Nanobody edits against a Paenibacillus beta-ketoacyl synthase N-terminal domain-containing protein

The site posed a mixed chemical problem. It offered the edge of a strand, with backbone groups available for hydrogen bonding, beside a helix bearing leucines and a tryptophan, with glutamates and small polar residues around both. A binder had to cover the nonpolar surface while accommodating its polar neighbours. The target was a beta-ketoacyl synthase N-terminal domain-containing protein from Paenibacillus, possibly just one domain of it, and the binder was a nanobody of 120 residues. All structures and binding effects described here were computed, and none was measured.

Target sequence: MKTELTFNVLYSGTRSGGENQSLVDIAIAQMEANRQWLTDLDVLVLCHHANTSHAERNCAKIRRALDLLDTLPLTLGHSGSQAFSHALSLLEWLMSGGEYRRAVCILADEEFGQNGLPLPVQENPLSIIEIMPL

Starting nanobody: DVQLVESGGGLVQPGGSLRLSCAASGDTSRIFFMGWYRQAPGKQRELVATIKRNGDSKYADSVKGRFTISRDNAKNTVYLQMNSLRPEDTAVYYCNAFVWITPYSIDVYWGQGTLVTVSS

This is the structural model for those sequences.
Amino acid sequence: MKTELTFNVLYSGTRSGGENQSLVDIAIAQMEANRQWLTDLDVLVLCHHANTSHAERNCAKIRRALDLLDTLPLTLGHSGSQAFSHALSLLEWLMSGGEYRRAVCILADEEFGQNGLPLPVQENPLSIIEIMPL
Amino acid sequence: DVQLVESGGGLVQPGGSLRLSCAASGDTSRIFFMGWYRQAPGKQRELVATIKRNGDSKYADSVKGRFTISRDNAKNTVYLQMNSLRPEDTAVYYCNAFVWITPYSIDVYWGQGTLVTVSS
């Protein structure tokens, strides 16, 4: 079965090293300000470099803060610079059955830039990406 | 933890064949799919093929009809049979595995890679 995905970047930004707000808290604030992004959201994927327990608590925090009761929360770890590629592979697998039609992926890369190199302490990129089957 | 070890790379002439192996060890019971990627010199790493635990597989268009991914669940090993090899298939081939850590958490593990060189 062949499943092709499309994606749309909803948010792309960088947390300043002088800010105390976590990337997860920034993601929540962005999604709260743009609640249209949450319509019919089947899956939430948090891509992370933290340990699994910490990532799960943050994913649950996002789901509770945004009242996403019918959304499957997933964390995806150990991906490094390949985080988005792995998220696409995972979602291609999940969406091939037709049950899941819309996902949001949060790339909360605290130590990596878009090119896969470590970022300075002052720059922590955050991306929020909508992913759907074609 | 899961460890992946690739083997089977080498030098082969155009039109030839190679079979790559990826042996998984450790806590392999929660692997739900595995894949092969490759990285040619000066290029980005790209997906070659994936295979689910049940045997369902997908291929990049560039390798369809020439490469076959398969698995032996008893040995926790995934294979990539590469036929009709071309110079553009020259790359380091990497195996990965997607592993359920909890019902909500997935980690991805990589092997160290095996070099395939296709040249006369």

Numbering ran sequentially along each chain, with no antibody scheme applied. In the starting model, the nanobody's CDR3 lay along the target strand, with Y104, I106 and V108 making backbone hydrogen bonds to the stretch from target T75 to G77. Binder F32 and F33 of CDR1 met L90 and W93 on the target helix, and K52 of CDR2 also reached W93. Each mutant was made from the best design so far, the incumbent, and compared with it.

The first mutant was I106R, in CDR3. The isoleucine had rested against target L76 and L90 while its backbone paired with T75 and G77. The edit was predicted to destabilize the complex and was dropped. The mutant could not be placed reliably on the target, so its contacts were unknown. A likely cause was the cost of bringing a charged group out of water into a space lined by leucines.

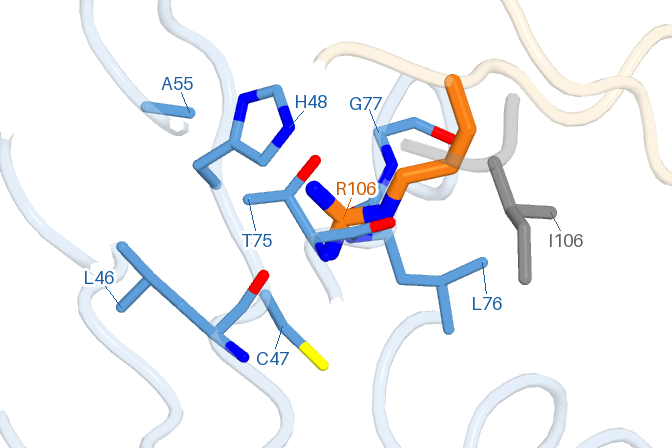
I106R laid onto the incumbent's pose, with the old side chain in gray, the new one in orange, and target residues including H48, T75, L76 and G77 in blue. In every panel, a dashed line is a polar contact in that particular model; some don't hold up in repeat predictions, and the text doesn't count them.

F33R replaced a CDR1 phenylalanine whose ring lay across target S89, L90 and W93. Arginine was predicted to diminish binding, and the starting design stayed. No dependable arrangement of the complex emerged. Presumably a flexible, charged chain covered this largely nonpolar part of the helix less well than the flat ring had.

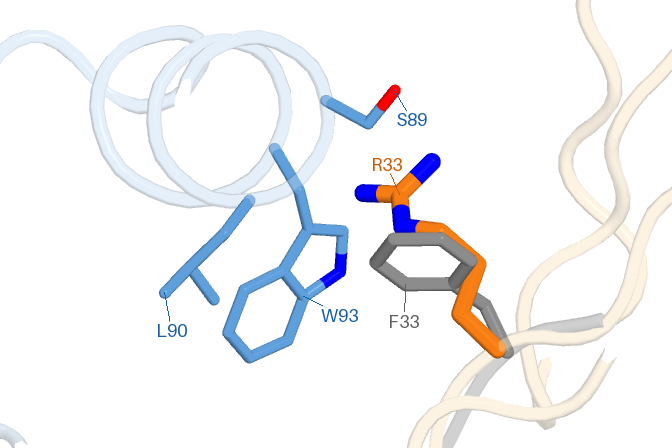
F33R superimposed on the incumbent's pose, beside target S89, L90 and W93.

I106Y put an aromatic ring in place of the isoleucine that contacted target L76 and L90. This was predicted to be advantageous, and the mutant became the incumbent. The tyrosine kept the backbone bonds to T75 and G77 and the contact with L90, though not that with L76. Elsewhere, binder F32 reached target L94, while binder T50 hydrogen-bonded to target W93 and binder D56 settled against it. Binder W100 lost target L74 and W93, and binder V108 lost its backbone bond to G77. A closer fit to the helix may have outweighed those losses.

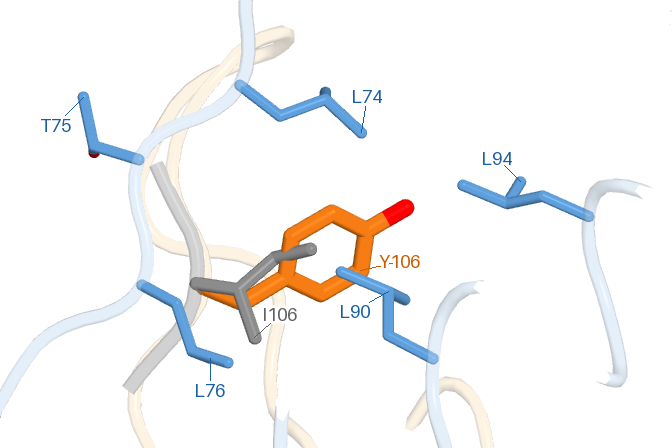
I106Y among target L74, T75, L76, L90 and L94.

With Y106 in place, S105D altered the adjacent serine, which hydrogen-bonded to target E56 and T75. The edit was predicted to be severely damaging and was not kept. The model gave no trustworthy contacts for the aspartate, but a carboxylate here would have sat close to that of E56, making charge repulsion a plausible explanation.

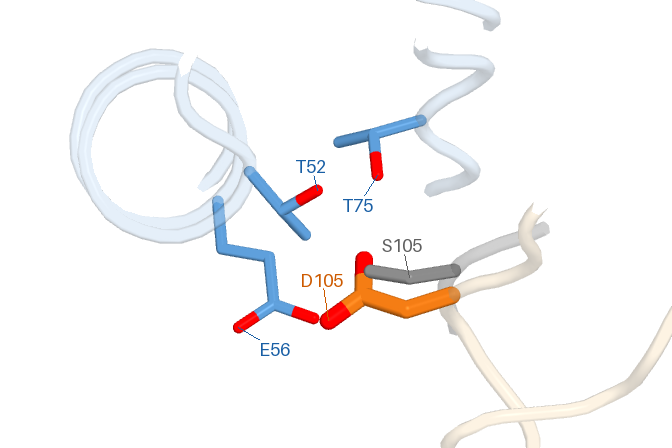
S105D laid onto the incumbent's pose, with target T52, E56 and T75.

In S105E, the same partner of target E56 and T75 became glutamate, which is a methylene longer than aspartate. Binding was predicted to diminish sharply, so the serine remained. Again the binding geometry was uncertain. The extra reach apparently did not relieve the problem of placing a negative charge near E56.

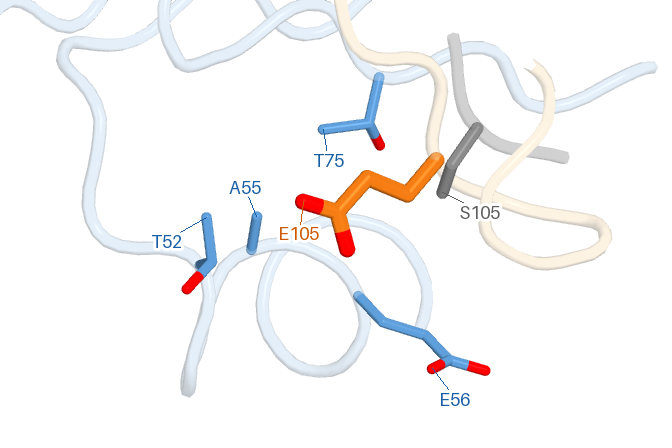
S105E near target T52, A55, E56 and T75.

F33L exchanged the binder ring over target S89, L90 and W93 for a smaller side chain that was still nonpolar. It was predicted to destabilize the complex greatly, and the incumbent held. With no reliable structure to inspect, the reason was a matter of inference: hydrophobicity alone seemed insufficient, and the breadth or flatness of phenylalanine probably mattered.

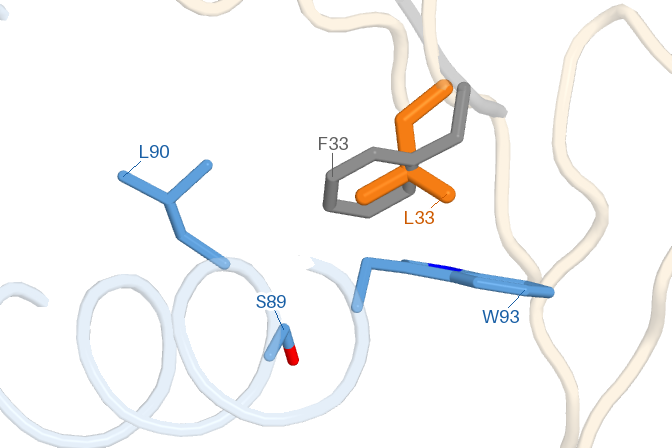
F33L overlaid on the incumbent's pose, against target S89, L90 and W93.

The next edit, I51Y, changed a CDR2 residue that only grazed target W93. The mutant was predicted to be highly damaging and was set aside. It had no well-defined position on the target, and so faint an original contact did not explain the result. This position usually points into the core of a nanobody, so a tyrosine may have distorted the base of CDR2.

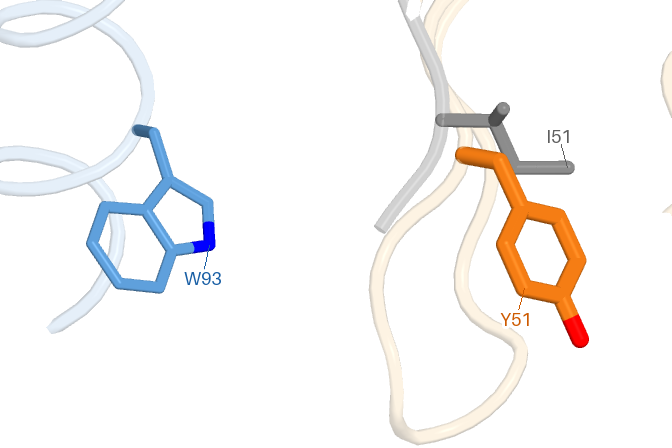
I51Y shown with target W93.

K58W replaced a CDR2 lysine that lay against target E92 and W93, and that had formed a salt bridge with E92 in the starting model. Tryptophan was predicted to diminish binding by a wide margin, and the lysine was retained. Where the indole would sit remained unresolved. Losing a positive charge near the glutamate, adding rigid bulk, or both could have been responsible.

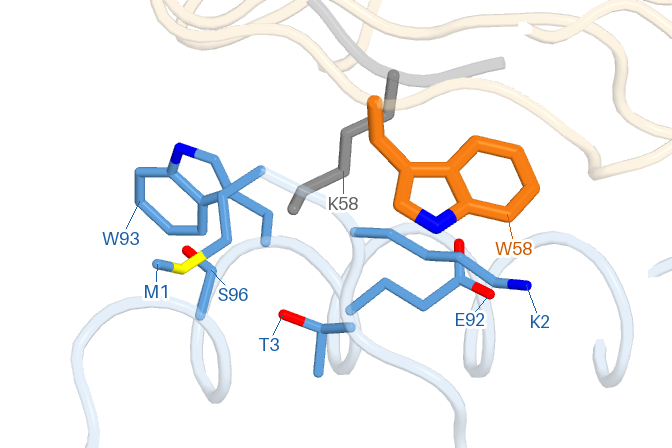
K58W with target M1, K2, T3, E92, W93 and S96.

K52W made the same substitution at another CDR2 lysine, one that leaned on target W93. The edit was predicted to strongly destabilize the complex and was discarded. No credible binding mode was found. Two tryptophans can stack in principle, but with binder F33, T50 and D56 already gathered around W93, there was probably little room for another large ring.

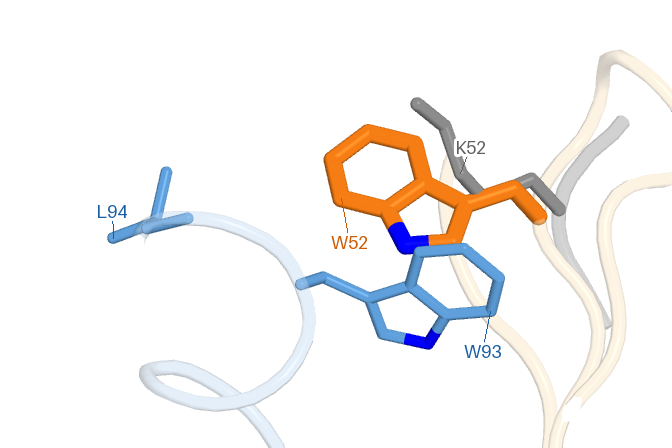
K52W laid onto the incumbent's pose, next to target W93 and L94.

F98S put a serine at a CDR3 position whose phenylalanine touched both L76 on the target strand and H86 and S89 on the helix. This was predicted to be very damaging, leaving the incumbent unchanged. The mutant's interface could not be modelled with confidence. Serine was likely too short and polar to fill the space between strand and helix.

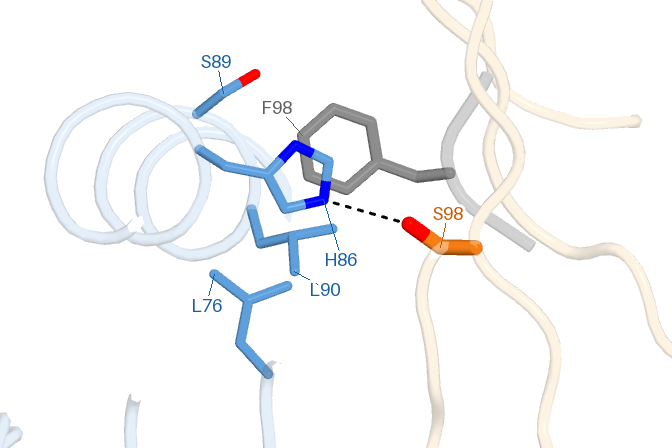
F98S amid target L76, H86, S89 and L90.

F33W kept an aromatic side chain facing target S89, L90 and W93 and enlarged it. The edit was predicted to diminish binding steeply and was not carried forward. It too yielded no dependable contacts. Since arginine, leucine and tryptophan had all fared worse, the position seemed to need the particular size and shape of phenylalanine.

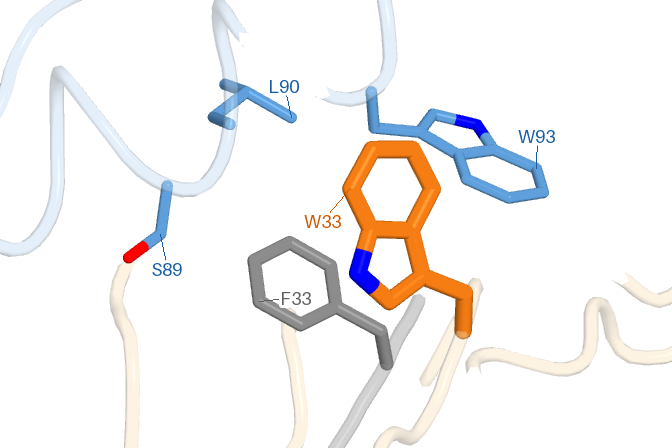
F33W facing target S89, L90 and W93.

K52V swapped the binder lysine resting on target W93 for a short, branched hydrocarbon. Valine was predicted to stabilize the complex, and the incumbent now carried K52V+I106Y. The new residue still contacted W93, and binder F98 gained a contact with target L90. Valine probably offered the indole a nonpolar surface without the charge and flexibility of lysine or the bulk of tryptophan.

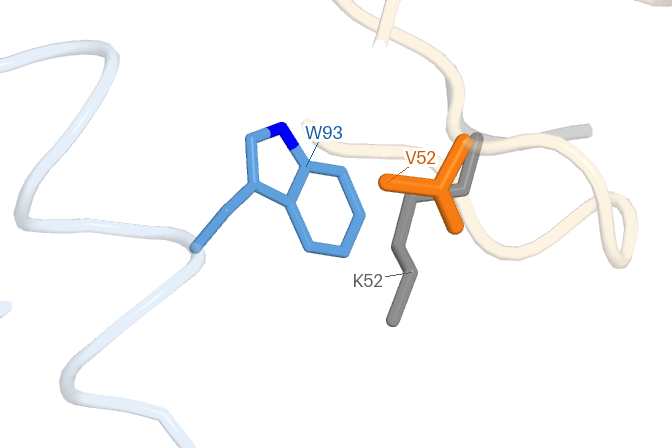
K52V beside target W93.

Y106N was made on this new background, where the tyrosine touched target L74 and L90 and paired through its backbone with T75 and G77. The edit was predicted to be damaging and was dropped. The nanobody adopted a different pose, in which the asparagine met target L107. Although asparagine could have made the same backbone bonds, holding CDR3 on the strand apparently also took a side chain with substantial nonpolar surface.

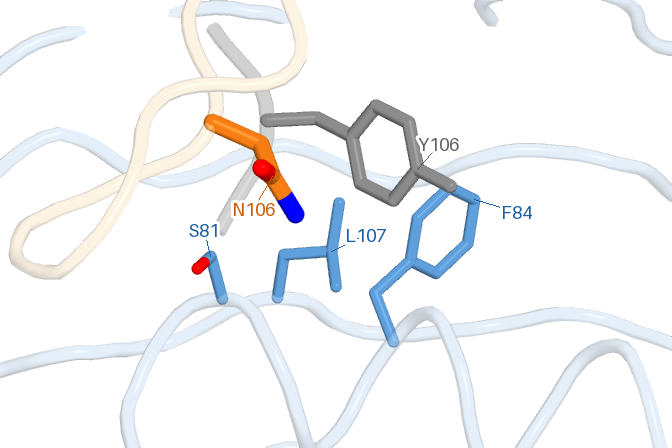
Y106N with the earlier binder laid onto the new pose, near target S81, F84 and L107.

K58Y changed a binder lysine that by then formed a salt bridge with target E4 as well as contacting E92 and W93. It was predicted to destabilize the complex severely, so K58 stayed. The tyrosine mutant could not be positioned with any certainty. Both aromatic replacements had removed a flexible cation from the neighbourhood of target glutamates, which suggested a role for the charge, although its effect was not separated from that of shape.

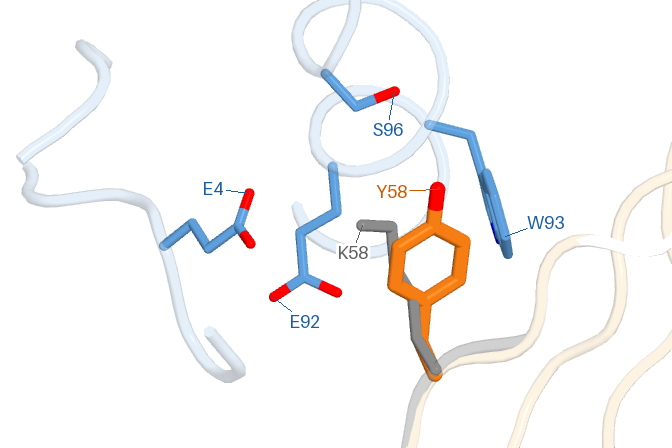
K58Y superimposed on the incumbent's pose, with target E4, E92, W93 and S96.

D107Q replaced a CDR3 aspartate that lay against target G77 and H78 and hydrogen-bonded to the histidine. Glutamine was predicted to greatly diminish binding and was rejected. No reliable picture of the new interface was available. The longer, neutral side chain may have suited H78 less well, or it may have unsettled the part of CDR3 that followed the strand.

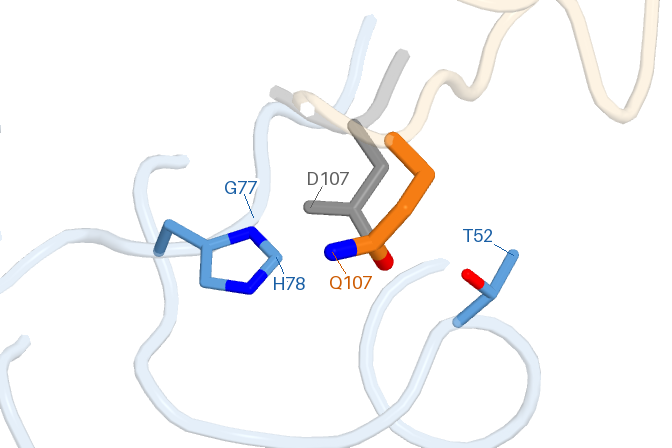
D107Q overlaid on the incumbent's pose, near target T52, G77 and H78.

S105R introduced a long, positive side chain where the binder's serine hydrogen-bonded to target E56 and T75. The edit was predicted to be tolerated, with binding about unchanged, and the incumbent kept its serine. The arginine hydrogen-bonded to target T52 instead and lay along T52 and E56. Binder Y109 gained a contact with target H78, while binder T102 no longer rested against E56. These exchanges seemed to cancel out. That so large a residue fitted supported charge, more than size, as the trouble with aspartate and glutamate.

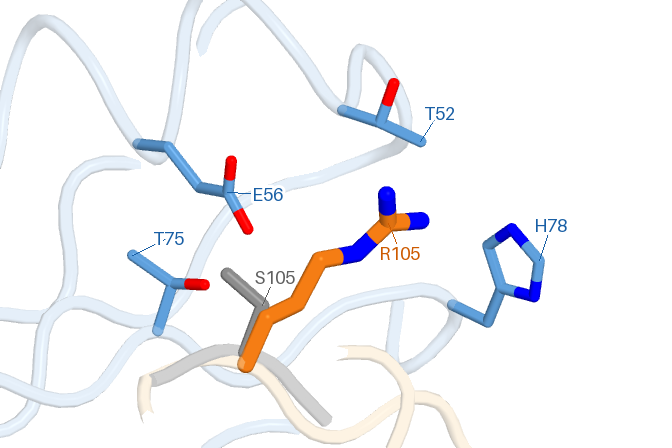
S105R with target T52, E56, T75 and H78.

Y106L placed a leucine where the binder's tyrosine had contacted target L74 and L90. It was predicted to boost binding greatly and became the incumbent. Leucine preserved the backbone bonds to T75 and G77 and the contact with L90, and binder W100 regained target L74. Of the residues tried here, leucine perhaps matched the nonpolar space best, leaving more room for W100 than tyrosine did and branching farther from the backbone than isoleucine. The modest change in contacts did not fully explain the size of the gain.

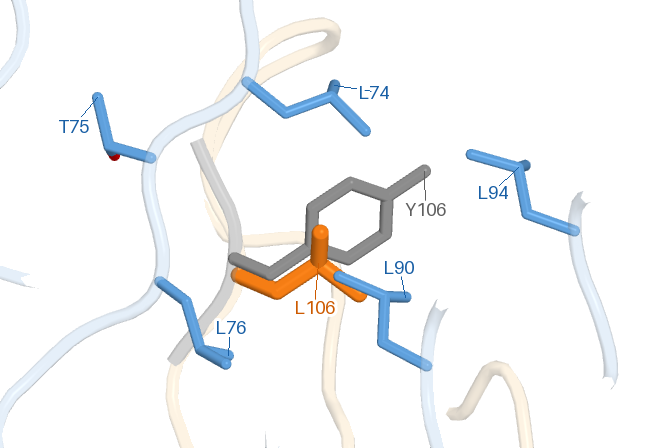
Y106L among target L74, T75, L76, L90 and L94.

T50F substituted a phenyl ring for the CDR2 threonine side chain that touched target W93, to which the residue also hydrogen-bonded. The edit was predicted to be strongly damaging and was not adopted. The phenylalanine contacted target S89 instead, binder F33 and D56 both lost W93, and binder F32 lost L94. New interactions appeared: a salt bridge from binder K58 to target E92, a hydrogen bond from binder N96 to target H86, and a contact from binder I101 to target T52. They evidently did not compensate for what looked like a bulky ring disrupting the cluster around W93.

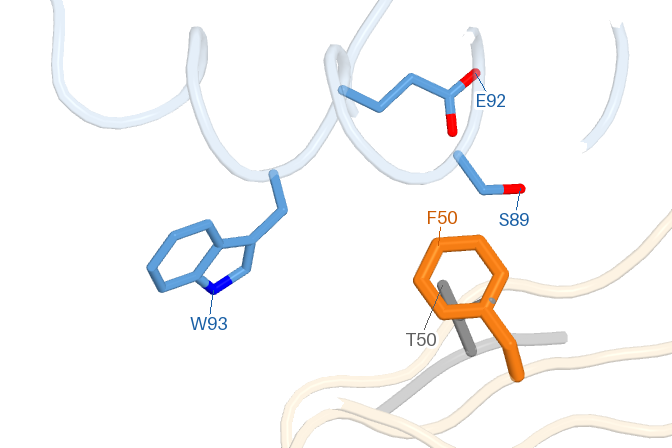
T50F near target S89, E92 and W93.

The best design overall was therefore K52V+I106L, a combination predicted to stabilize the complex greatly relative to the start. Its interface was modelled with confidence, although it left binder K64 close to the like charge of target K2.

Final nanobody: DVQLVESGGGLVQPGGSLRLSCAASGDTSRIFFMGWYRQAPGKQRELVATIVRNGDSKYADSVKGRFTISRDNAKNTVYLQMNSLRPEDTAVYYCNAFVWITPYSLDVYWGQGTLVTVSS

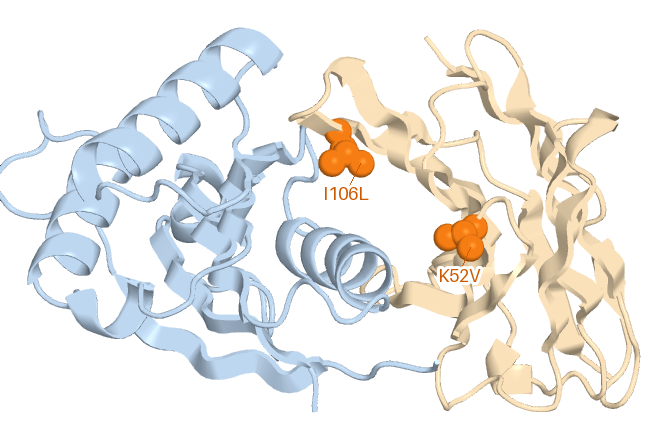
The whole final complex, with the target in pale blue, the binder in pale orange, and the side chains changed by K52V+I106L as orange spheres.

The predictions favored a binder that paired its CDR3 backbone with target T75 and G77, through Y104 and residue 106, while covering the nearby leucines with well-fitted nonpolar side chains. At binder position 106, leucine was preferred to tyrosine and tyrosine to isoleucine, whereas arginine and asparagine were disfavored. Phenylalanine was preferred to serine at binder position 98, between strand and helix, and to every replacement tried at 33. Around target W93, the predictions favored compact binder residues, a hydrogen-bonding threonine at 50 and a valine at 52. At the polar margins of the binder they favored lysine at 58, serine or arginine at 105, and aspartate over glutamine at 107, although D107 was not among the final model's contacts. The clearest things to avoid were a negative charge facing target E56 and large aromatic side chains at binder positions 50, 51, 52 and 58.